A minibinder against a DUF3301 protein from Agarivorans

The surface the binder covers lies along the N-terminal helix of a DUF3301 domain-containing protein from Agarivorans and extends onto neighbouring strands. The binder is a helical miniprotein of 65 residues.

Target sequence: MDLLAIFLLTFIVMFFWRRRKDAERAQHLIKQKCKTLELQLLEVNFKQEKPQKMAGHWRWCRYYQFEFSSTGDSRYQGQLIMAGSQYKFELPVYRVGDDLYEG

Starting binder: NPYFDDYDFFRIQAEIFEALVEGRKGGDFRRRKREVLRRAREIASPEEVAIIELLLDLAEEALAQ

Computed backbone of the complex, before any changes:
């Protein structure tokens, strides 16, 4: 088995393993955010990945969309942006009773 | 609970490739292997380090032929 084949196989395994771990981390972060804000998490989906300037530096970013409910009758869509160890939530304005919140 | 970002991933992959090239040219592959693993332990998870070490061990055996 030549060295190039061994290298490429290892690269492919590590690449997909990292993608799987990132998705698991994203789901955990979204679940914890919804729990902290007392929101019902409905769905989590991977959206896209692209380079983006974050905190003054270009980073490879992965975007996750999630849907949640504040009162069981409403649906809102939030977004989680992950770049390596850093992450950022983007939440819409949402209602709980008569009050409005921004995440 | 991050392990390392994609930039560090590609940097370590480049260092692995450079080690393989140097070993192919008859350089000191064992020294390069130690350096790659030291750096990998600083920025990668233990599971990823194990994969890198396996690759480098297989390459060392192939170079010894």
């Amino acid at each position: 088995m030549d060295l190039l084949a061994i290298f490429l196989l290892t690269f492919i395994v590590m690449f997909f393993w990292r993608r799987r771990k990132d998705a698991e981390r994203a789901q955990h972060l979204i679940k914890q955010k919804c729990k902290t804000l007392e929101l019902q998490l409905l769905e989590v989906n991977f959206k896209q990945e692209k380079p983006q300037k974050m905190a003054g530096h270009w980073r490879w970013c992965r975007y996750y969309q999630f849907e949640f409910s504040s009162t069981g009758d409403s649906r809102y869509q939030g977004q989680l942006i992950m770049a390596g160890s850093q992450y950022k939530f983007e939440l819409p304005v949402y209602r709980v009773g008569d009050d409005l919140y921004e995440g | 609970n991050p392990y390392f970002d994609d930039y560090d991933f590609f940097r370590i992959q480049a260092e692995i490739f450079e080690a393989l090239v140097e070993g192919r040219k008859g350089g000191d592959f064992r020294r390069r292997k130690r350096e790659v693993l030291r750096r990998a332990r600083e920025i990668a998870s233990p599971e990823e380090v194990a994969i890198i070490e396996l690759l480098l061990d297989l390459a060392e055996e192939a170079l010894a032929q």

All structures and outcomes here are computed predictions, and none has been checked by experiment. Each candidate makes two substitutions in the working design, the best binder so far, and is ranked against it.

The first candidate changes asparagine 1 to lysine in the binder's opening loop and aspartate 6 to tryptophan in its first helix. The starting design has no reliable placement on the target, so the old contacts are unknown. The candidate ranks about level and is not kept. Trp6 lies against target Phe15, Arg18, Arg19 and Trp60, while Lys1 finds no steady partner. The indole's packing brings no evident net gain.

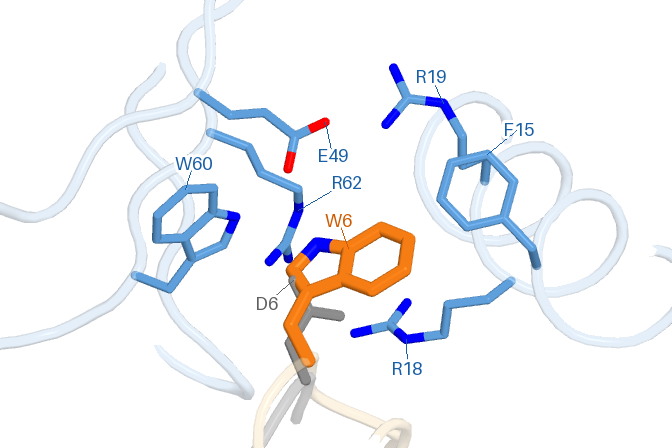
Aspartate 6 to tryptophan near target Phe15, Arg18, Arg19 and Trp60, with the old side chain gray, the new one orange and target residues blue. The close-ups each come from a single predicted structure, whose polar contacts are dashed; the discussion ignores those that don't recur across predictions.

Leucine 20 to proline, in the first helix, comes with leucine 58 to methionine, in the third, again with no old contacts to consult. This pair ranks lower. The placement stays uncertain, and proline, lacking a backbone amide hydrogen, may disrupt its helix.

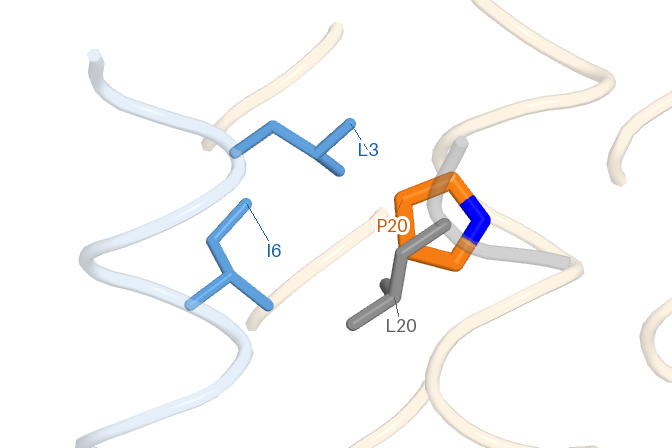
Leucine 20 to proline near target Leu3 and Ile6, with the old binder overlaid on the new pose.

Still on the unplaced starting design, the next candidate changes phenylalanine 4 to methionine in the loop and leucine 58 to tyrosine. It ranks higher and becomes the working design. The backbone of Met4 forms a hydrogen bond to target Arg18, and Tyr58 rests on target Ile6. These contacts lie far apart along the target helix and may together fix the binder's orientation, though their shares cannot be separated.

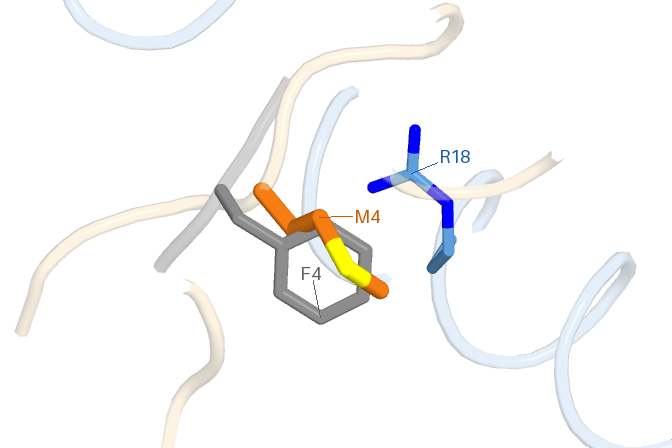
Phenylalanine 4 to methionine beside target Arg18.

Methionine 4 to phenylalanine reverts the residue bonded to target Arg18, and leucine 55 to isoleucine alters a third-helix side chain seated against target Ile6, Phe7 and Thr10. The result ranks lower, and the binder can no longer be placed reliably. Isoleucine branches closer to the backbone and may fit this patch poorly, although the reversion could also be responsible.

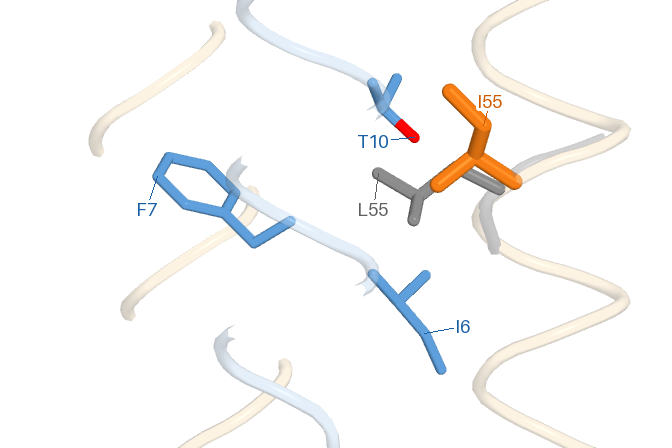
Leucine 55 to isoleucine, overlaid on the earlier pose, with target Ile6, Phe7 and Thr10.

In the first helix, phenylalanine 9 to tyrosine joins phenylalanine 17 to aspartate. Phe9 sits among target Phe11, Met14, Phe15 and Arg18, and Phe17 meets target Phe7. The candidate ranks lower, with no dependable pose. Both substitutions bring polar groups to largely nonpolar surroundings, where shedding water is probably costly.

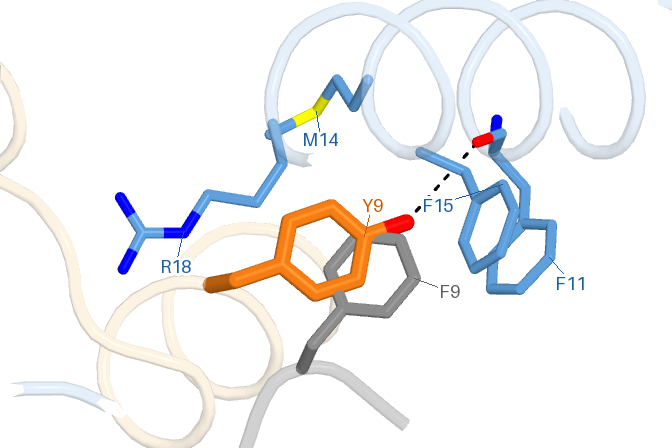
Phenylalanine 9 to tyrosine among target Phe11, Met14, Phe15 and Arg18.

Next come tyrosine 3 to glycine and glutamate 48 to lysine. Tyr3, in the loop, leans on target Lys21 and Arg25, and Glu48, in the third helix, lies against target Met14 and Trp17. The pair ranks far lower and leaves the binder's position unresolved. Glycine removes the loop residue's side chain, while lysine may be repelled by nearby target Arg18.

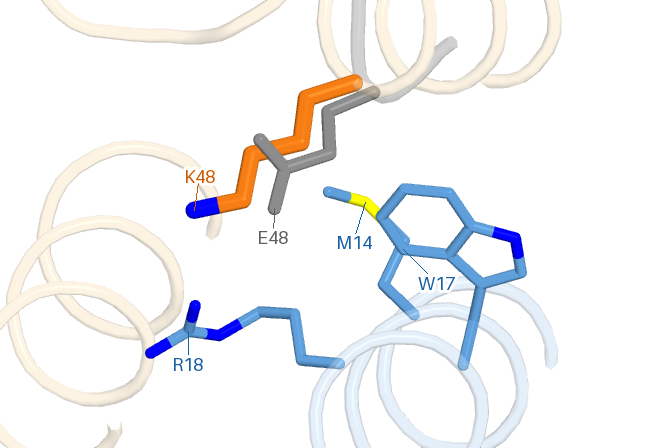
Glutamate 48 to lysine, overlaid on the earlier pose, with target Met14, Trp17 and Arg18.

Another candidate changes aspartate 6 to proline and leucine 20 to isoleucine. Asp6 forms a salt bridge with target Arg18 and touches target Trp60, close to the like charge of target Glu49, while Leu20 covers target Phe7. A lower rank follows, and the placement becomes uncertain. Loss of the charge pair is a plausible cause, as is altered packing at position 20.

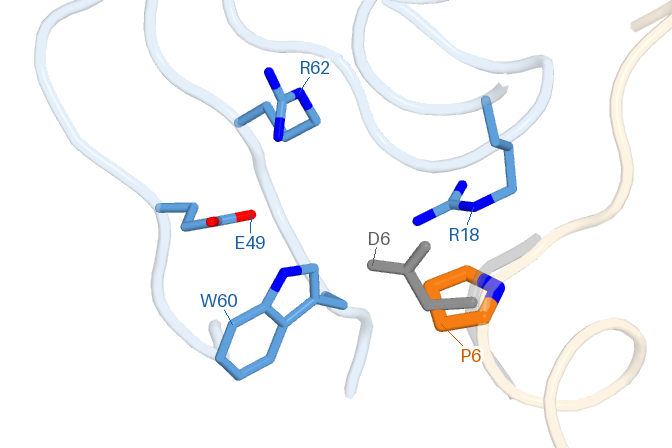
Aspartate 6 to proline near target Arg18, Glu49, Trp60 and Arg62.

Tyrosine 3 to phenylalanine is paired with tyrosine 7 to glutamate. Tyr3 touches target Lys21 and Arg25, whereas Tyr7, in the first helix, has no consistent partner. This candidate ranks far higher and takes over as the working design. Glu7 forms a salt bridge with target Arg59 and a hydrogen bond to the backbone of target Trp60, and Phe3 lies against target Trp17 and Lys21. Elsewhere, the Asp5 backbone bonds to target Arg18, Phe10 reaches target Phe15, and Ile51 reaches target Trp17. Turning an idle position into an acidic anchor on the strand is a likely explanation, but the loop substitution may contribute.

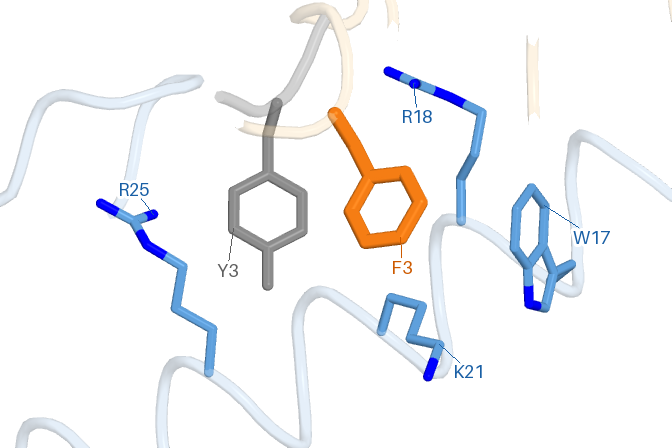
Tyrosine 3 to phenylalanine near target Trp17, Arg18, Lys21 and Arg25.

Toward the end of the third helix, tyrosine 58 to valine accompanies leucine 63 to phenylalanine. Both old residues touch target Leu3, and Tyr58 also covers target Ile6. The result ranks far lower. Phe63 keeps its partner, but Val58 only grazes target Met1 and Ile6. At the other end of the interface, both Glu7 interactions and the Asp5 backbone bond disappear. Valine is probably too short to replace the ring, though the added bulk at position 63 could also unsettle the fit.

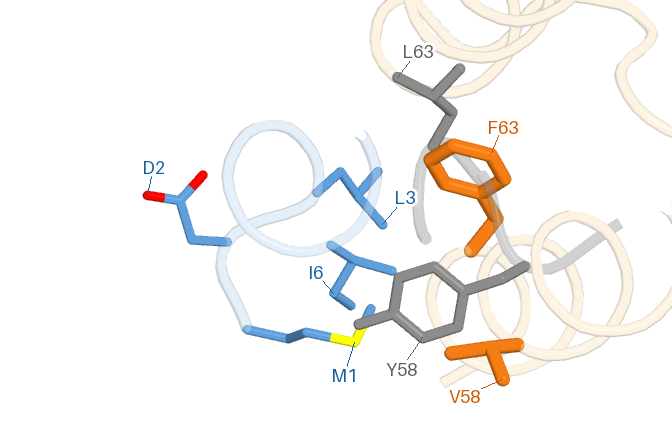
Tyrosine 58 to valine and leucine 63 to phenylalanine near target Met1, Leu3 and Ile6.

Glutamine 13 to leucine alters a first-helix residue resting on target Phe11, while leucine 55 to isoleucine revisits the contact with target Ile6, Phe7 and Thr10. This combination ranks far lower, without a settled pose. Ile55 has now appeared in two lower-ranked candidates, which suggests that leucine's shape matters, although neither tests it alone.

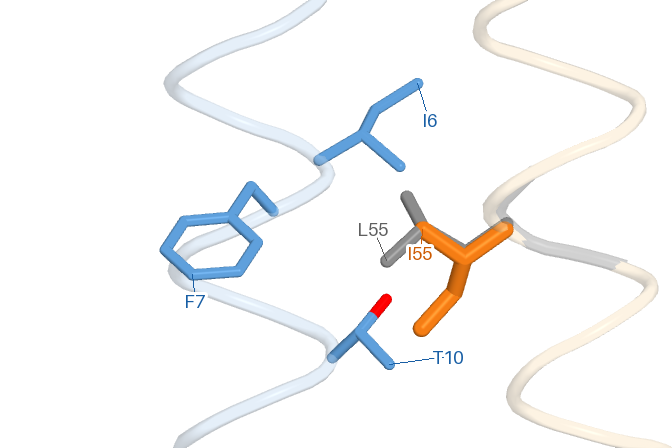
Leucine 55 to isoleucine beside target Ile6, Phe7 and Thr10, superimposed on the earlier pose.

The next candidate changes aspartate 6 to glutamate and glutamate 48 to leucine. In the working design, Asp6 pairs with target Arg18, Arg19 and Arg62, and Glu48 pairs with target Arg18 while touching target Met14 and Trp17. The candidate ranks lower. Leu48 retains the packing and Glu6 meets target Trp60, but neither makes a salt bridge. The binder shifts, moving Phe3 from target Trp17 and Lys21 to target Arg25 and Gly84. The lost charge pairs probably helped hold it in register.

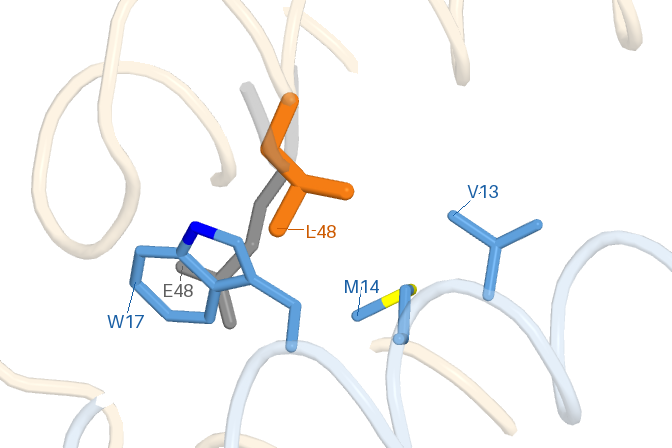
Glutamate 48 to leucine near target Val13, Met14 and Trp17, with the old binder overlaid on the new pose.

Glutamate 7 to aspartate changes the acid that engages target Arg59 and Trp60, and arginine 24 to tyrosine replaces a first-helix residue that just brushes target Leu3. Together they rank far lower. Tyr24 remains just as peripheral, but Asp7 has no lasting partner. Asp5 also loses a salt bridge to target Arg59, and Phe10 leaves target Phe15. Aspartate, one methylene shorter, apparently cannot reach the strand despite carrying the same charge.

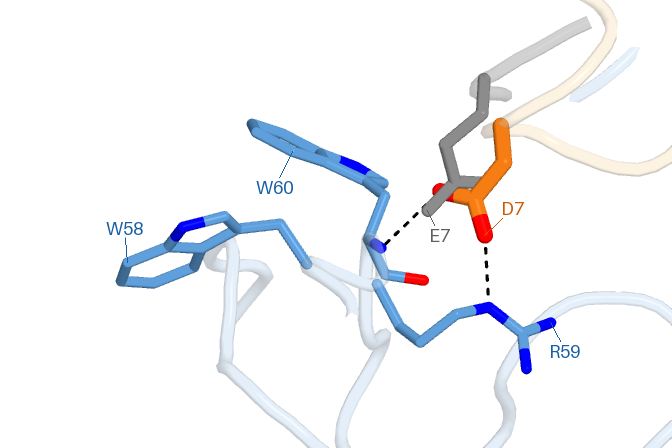
Glutamate 7 to aspartate near target Trp58, Arg59 and Trp60.

Isoleucine 16 to leucine, at a first-helix contact with target Phe7, is combined with tyrosine 58 to valine, over target Leu3 and Ile6. The rank is far lower, and no reliable arrangement emerges. The recurrence of Val58 points to the missing ring, without clearing the substitution at position 16.

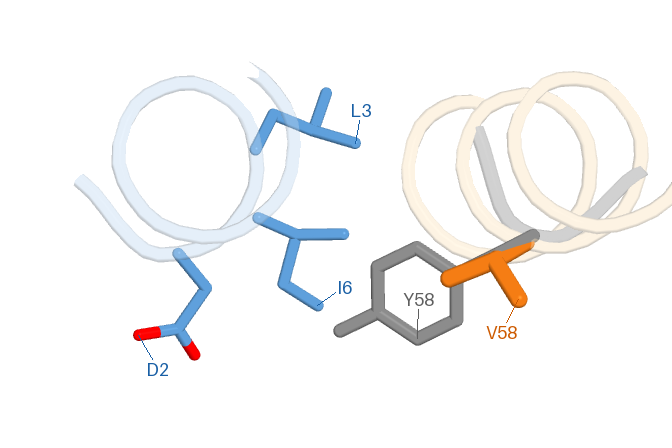
Tyrosine 58 to valine, overlaid on the earlier pose, with target Asp2, Leu3 and Ile6.

Glutamate 7 to aspartate next appears with phenylalanine 9 to aspartate. Glu7 holds target Arg59 and Trp60, and Phe9 nestles among target Phe11, Met14, Phe15 and Arg18. This candidate ranks far lower and cannot be placed with confidence. It probably weakens two neighbouring anchors at once, shortening the acid and putting a charge into a mostly hydrophobic site.

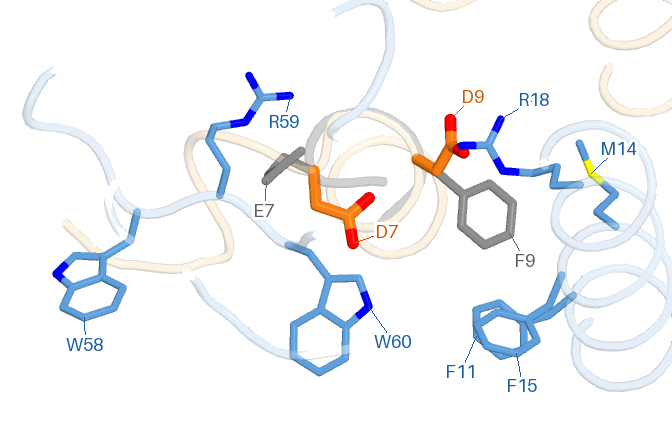
Phenylalanine 9 to aspartate and glutamate 7 to aspartate, overlaid on the earlier pose, with target Phe11, Met14, Phe15, Arg18, Arg59 and Trp60.

Aspartate 6 to tyrosine and leucine 55 to tyrosine introduce two aromatic rings. Asp6 faces target Arg18, Arg19 and Arg62, and Leu55 sits on target Ile6, Phe7 and Thr10. A far lower rank results, with the pose in doubt. Tyrosine cannot supply the negative charge at position 6 and may be too large for position 55.

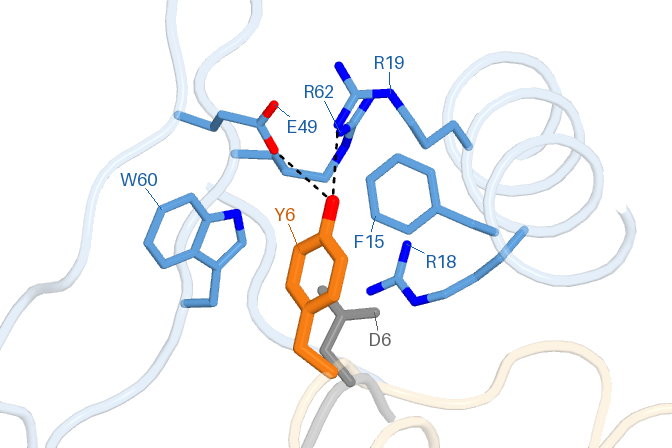
Aspartate 6 to tyrosine near target Arg18, Arg19, Trp60 and Arg62.

Phenylalanine 3 to leucine comes with arginine 24 to glutamate. Phe3 lies on target Trp17 and Lys21, and Arg24 skims target Leu3. The pair ranks higher and becomes the working design. The binder's Leu3 keeps both partners and adds target Arg18, while Glu24 only grazes target Met1 and Leu3. The Asp5 backbone bond and the contact of Ile51 with target Trp17 are lost. Leucine may fit the loop site more comfortably, or the added negative charge may suit a basic target, but the contacts do not clearly explain the gain.

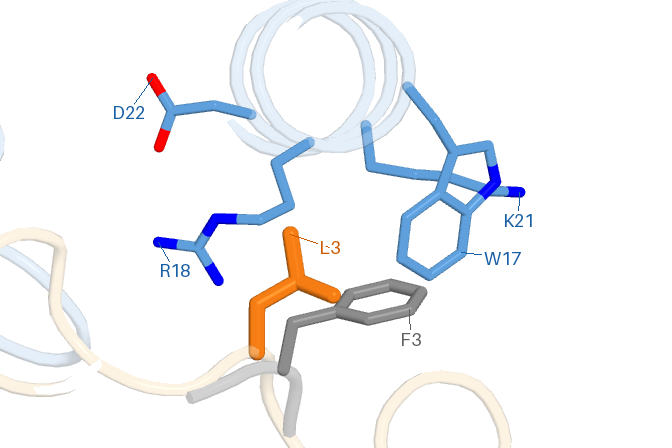
Phenylalanine 3 to leucine near target Trp17, Arg18, Lys21 and Asp22.

Methionine 4 to phenylalanine is now joined by isoleucine 51 to glutamine. Met4 bonds through its backbone to target Arg18, and Ile51, in the third helix, touches target Met14. The candidate ranks far lower, and its placement is uncertain. Glutamine may be too polar beside the methionine. Phe4 could in principle make the same backbone bond, so any harm from it may lie in the shape of the loop.

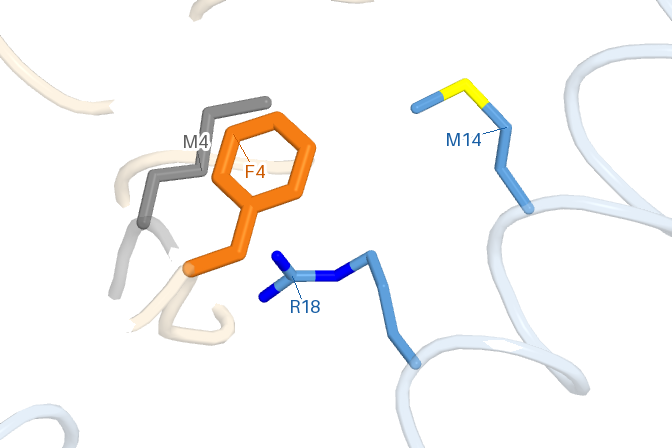
Methionine 4 to phenylalanine, overlaid on the earlier pose, with target Met14 and Arg18.

Aspartate 5 to glutamate lengthens the loop acid paired with target Arg59, and phenylalanine 9 to leucine replaces the ring among target Phe11, Met14, Phe15 and Arg18. This pair ranks far lower. Glu5 keeps the salt bridge, but Leu9 reaches only target Phe11 and Arg18, and Glu7 loses both links to the strand. Leucine probably underfills the site, although the longer Glu5 could also displace Glu7.

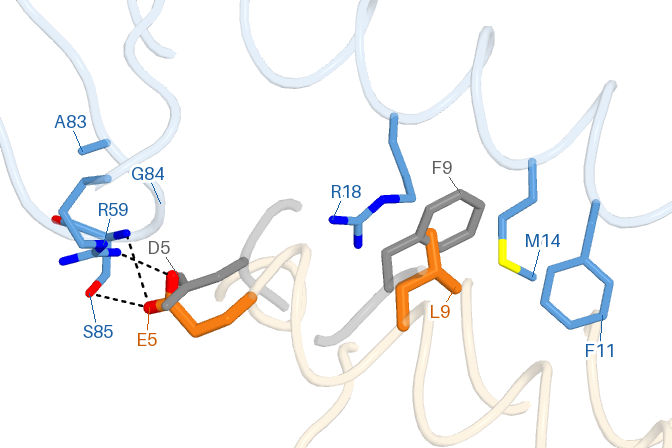
Phenylalanine 9 to leucine and aspartate 5 to glutamate with target Phe11, Met14, Arg18 and Arg59.

The best design overall carries tyrosine 3 to leucine, phenylalanine 4 to methionine, tyrosine 7 to glutamate, arginine 24 to glutamate and leucine 58 to tyrosine. It ranks far higher than the starting binder, and its interface is predicted with confidence.

Final binder: NPLMDDEDFFRIQAEIFEALVEGEKGGDFRRRKREVLRRAREIASPEEVAIIELLLDYAEEALAQ

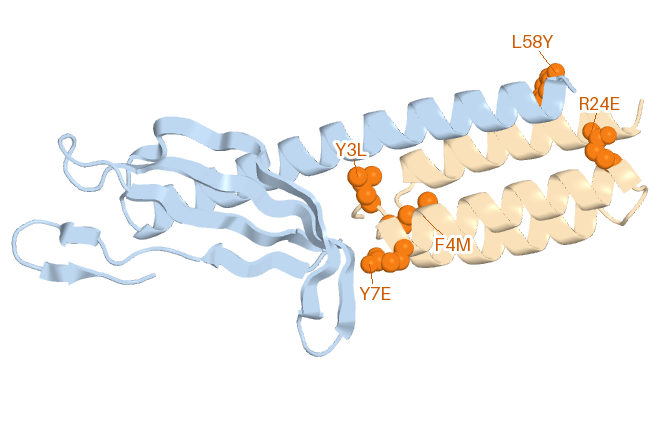
The final complex, with the target pale blue, the binder pale orange and side chains that differ from the start as orange spheres.

The predictions favor a binder that covers the nonpolar face of the target helix with closely fitted side chains. Phe9 sits among target Phe11, Met14 and Phe15, supported by Phe10, while Gln13, Ile16, Phe17 and Leu20 surround target Phe7. From the third helix, Ile51 and Ile52 meet target Met14, Leu55 spans target Ile6, Phe7 and Thr10, and the large ring of Tyr58 reaches target Leu3 and Ile6.

At the basic end of the site, they favor acids of particular lengths: Asp6 and Glu48 for target Arg18, and Asp5 and Glu7 for target Arg59, with Glu7 also reaching the backbone of target Trp60. The binder's Leu3 and Met4 seat the loop beside them. Although paired substitutions leave individual blame uncertain, the rankings argue against removing or resizing these acids, shrinking positions 9 or 58, replacing Leu55 with isoleucine or tyrosine, adding polar groups to the hydrophobic face, and placing proline in the first helix.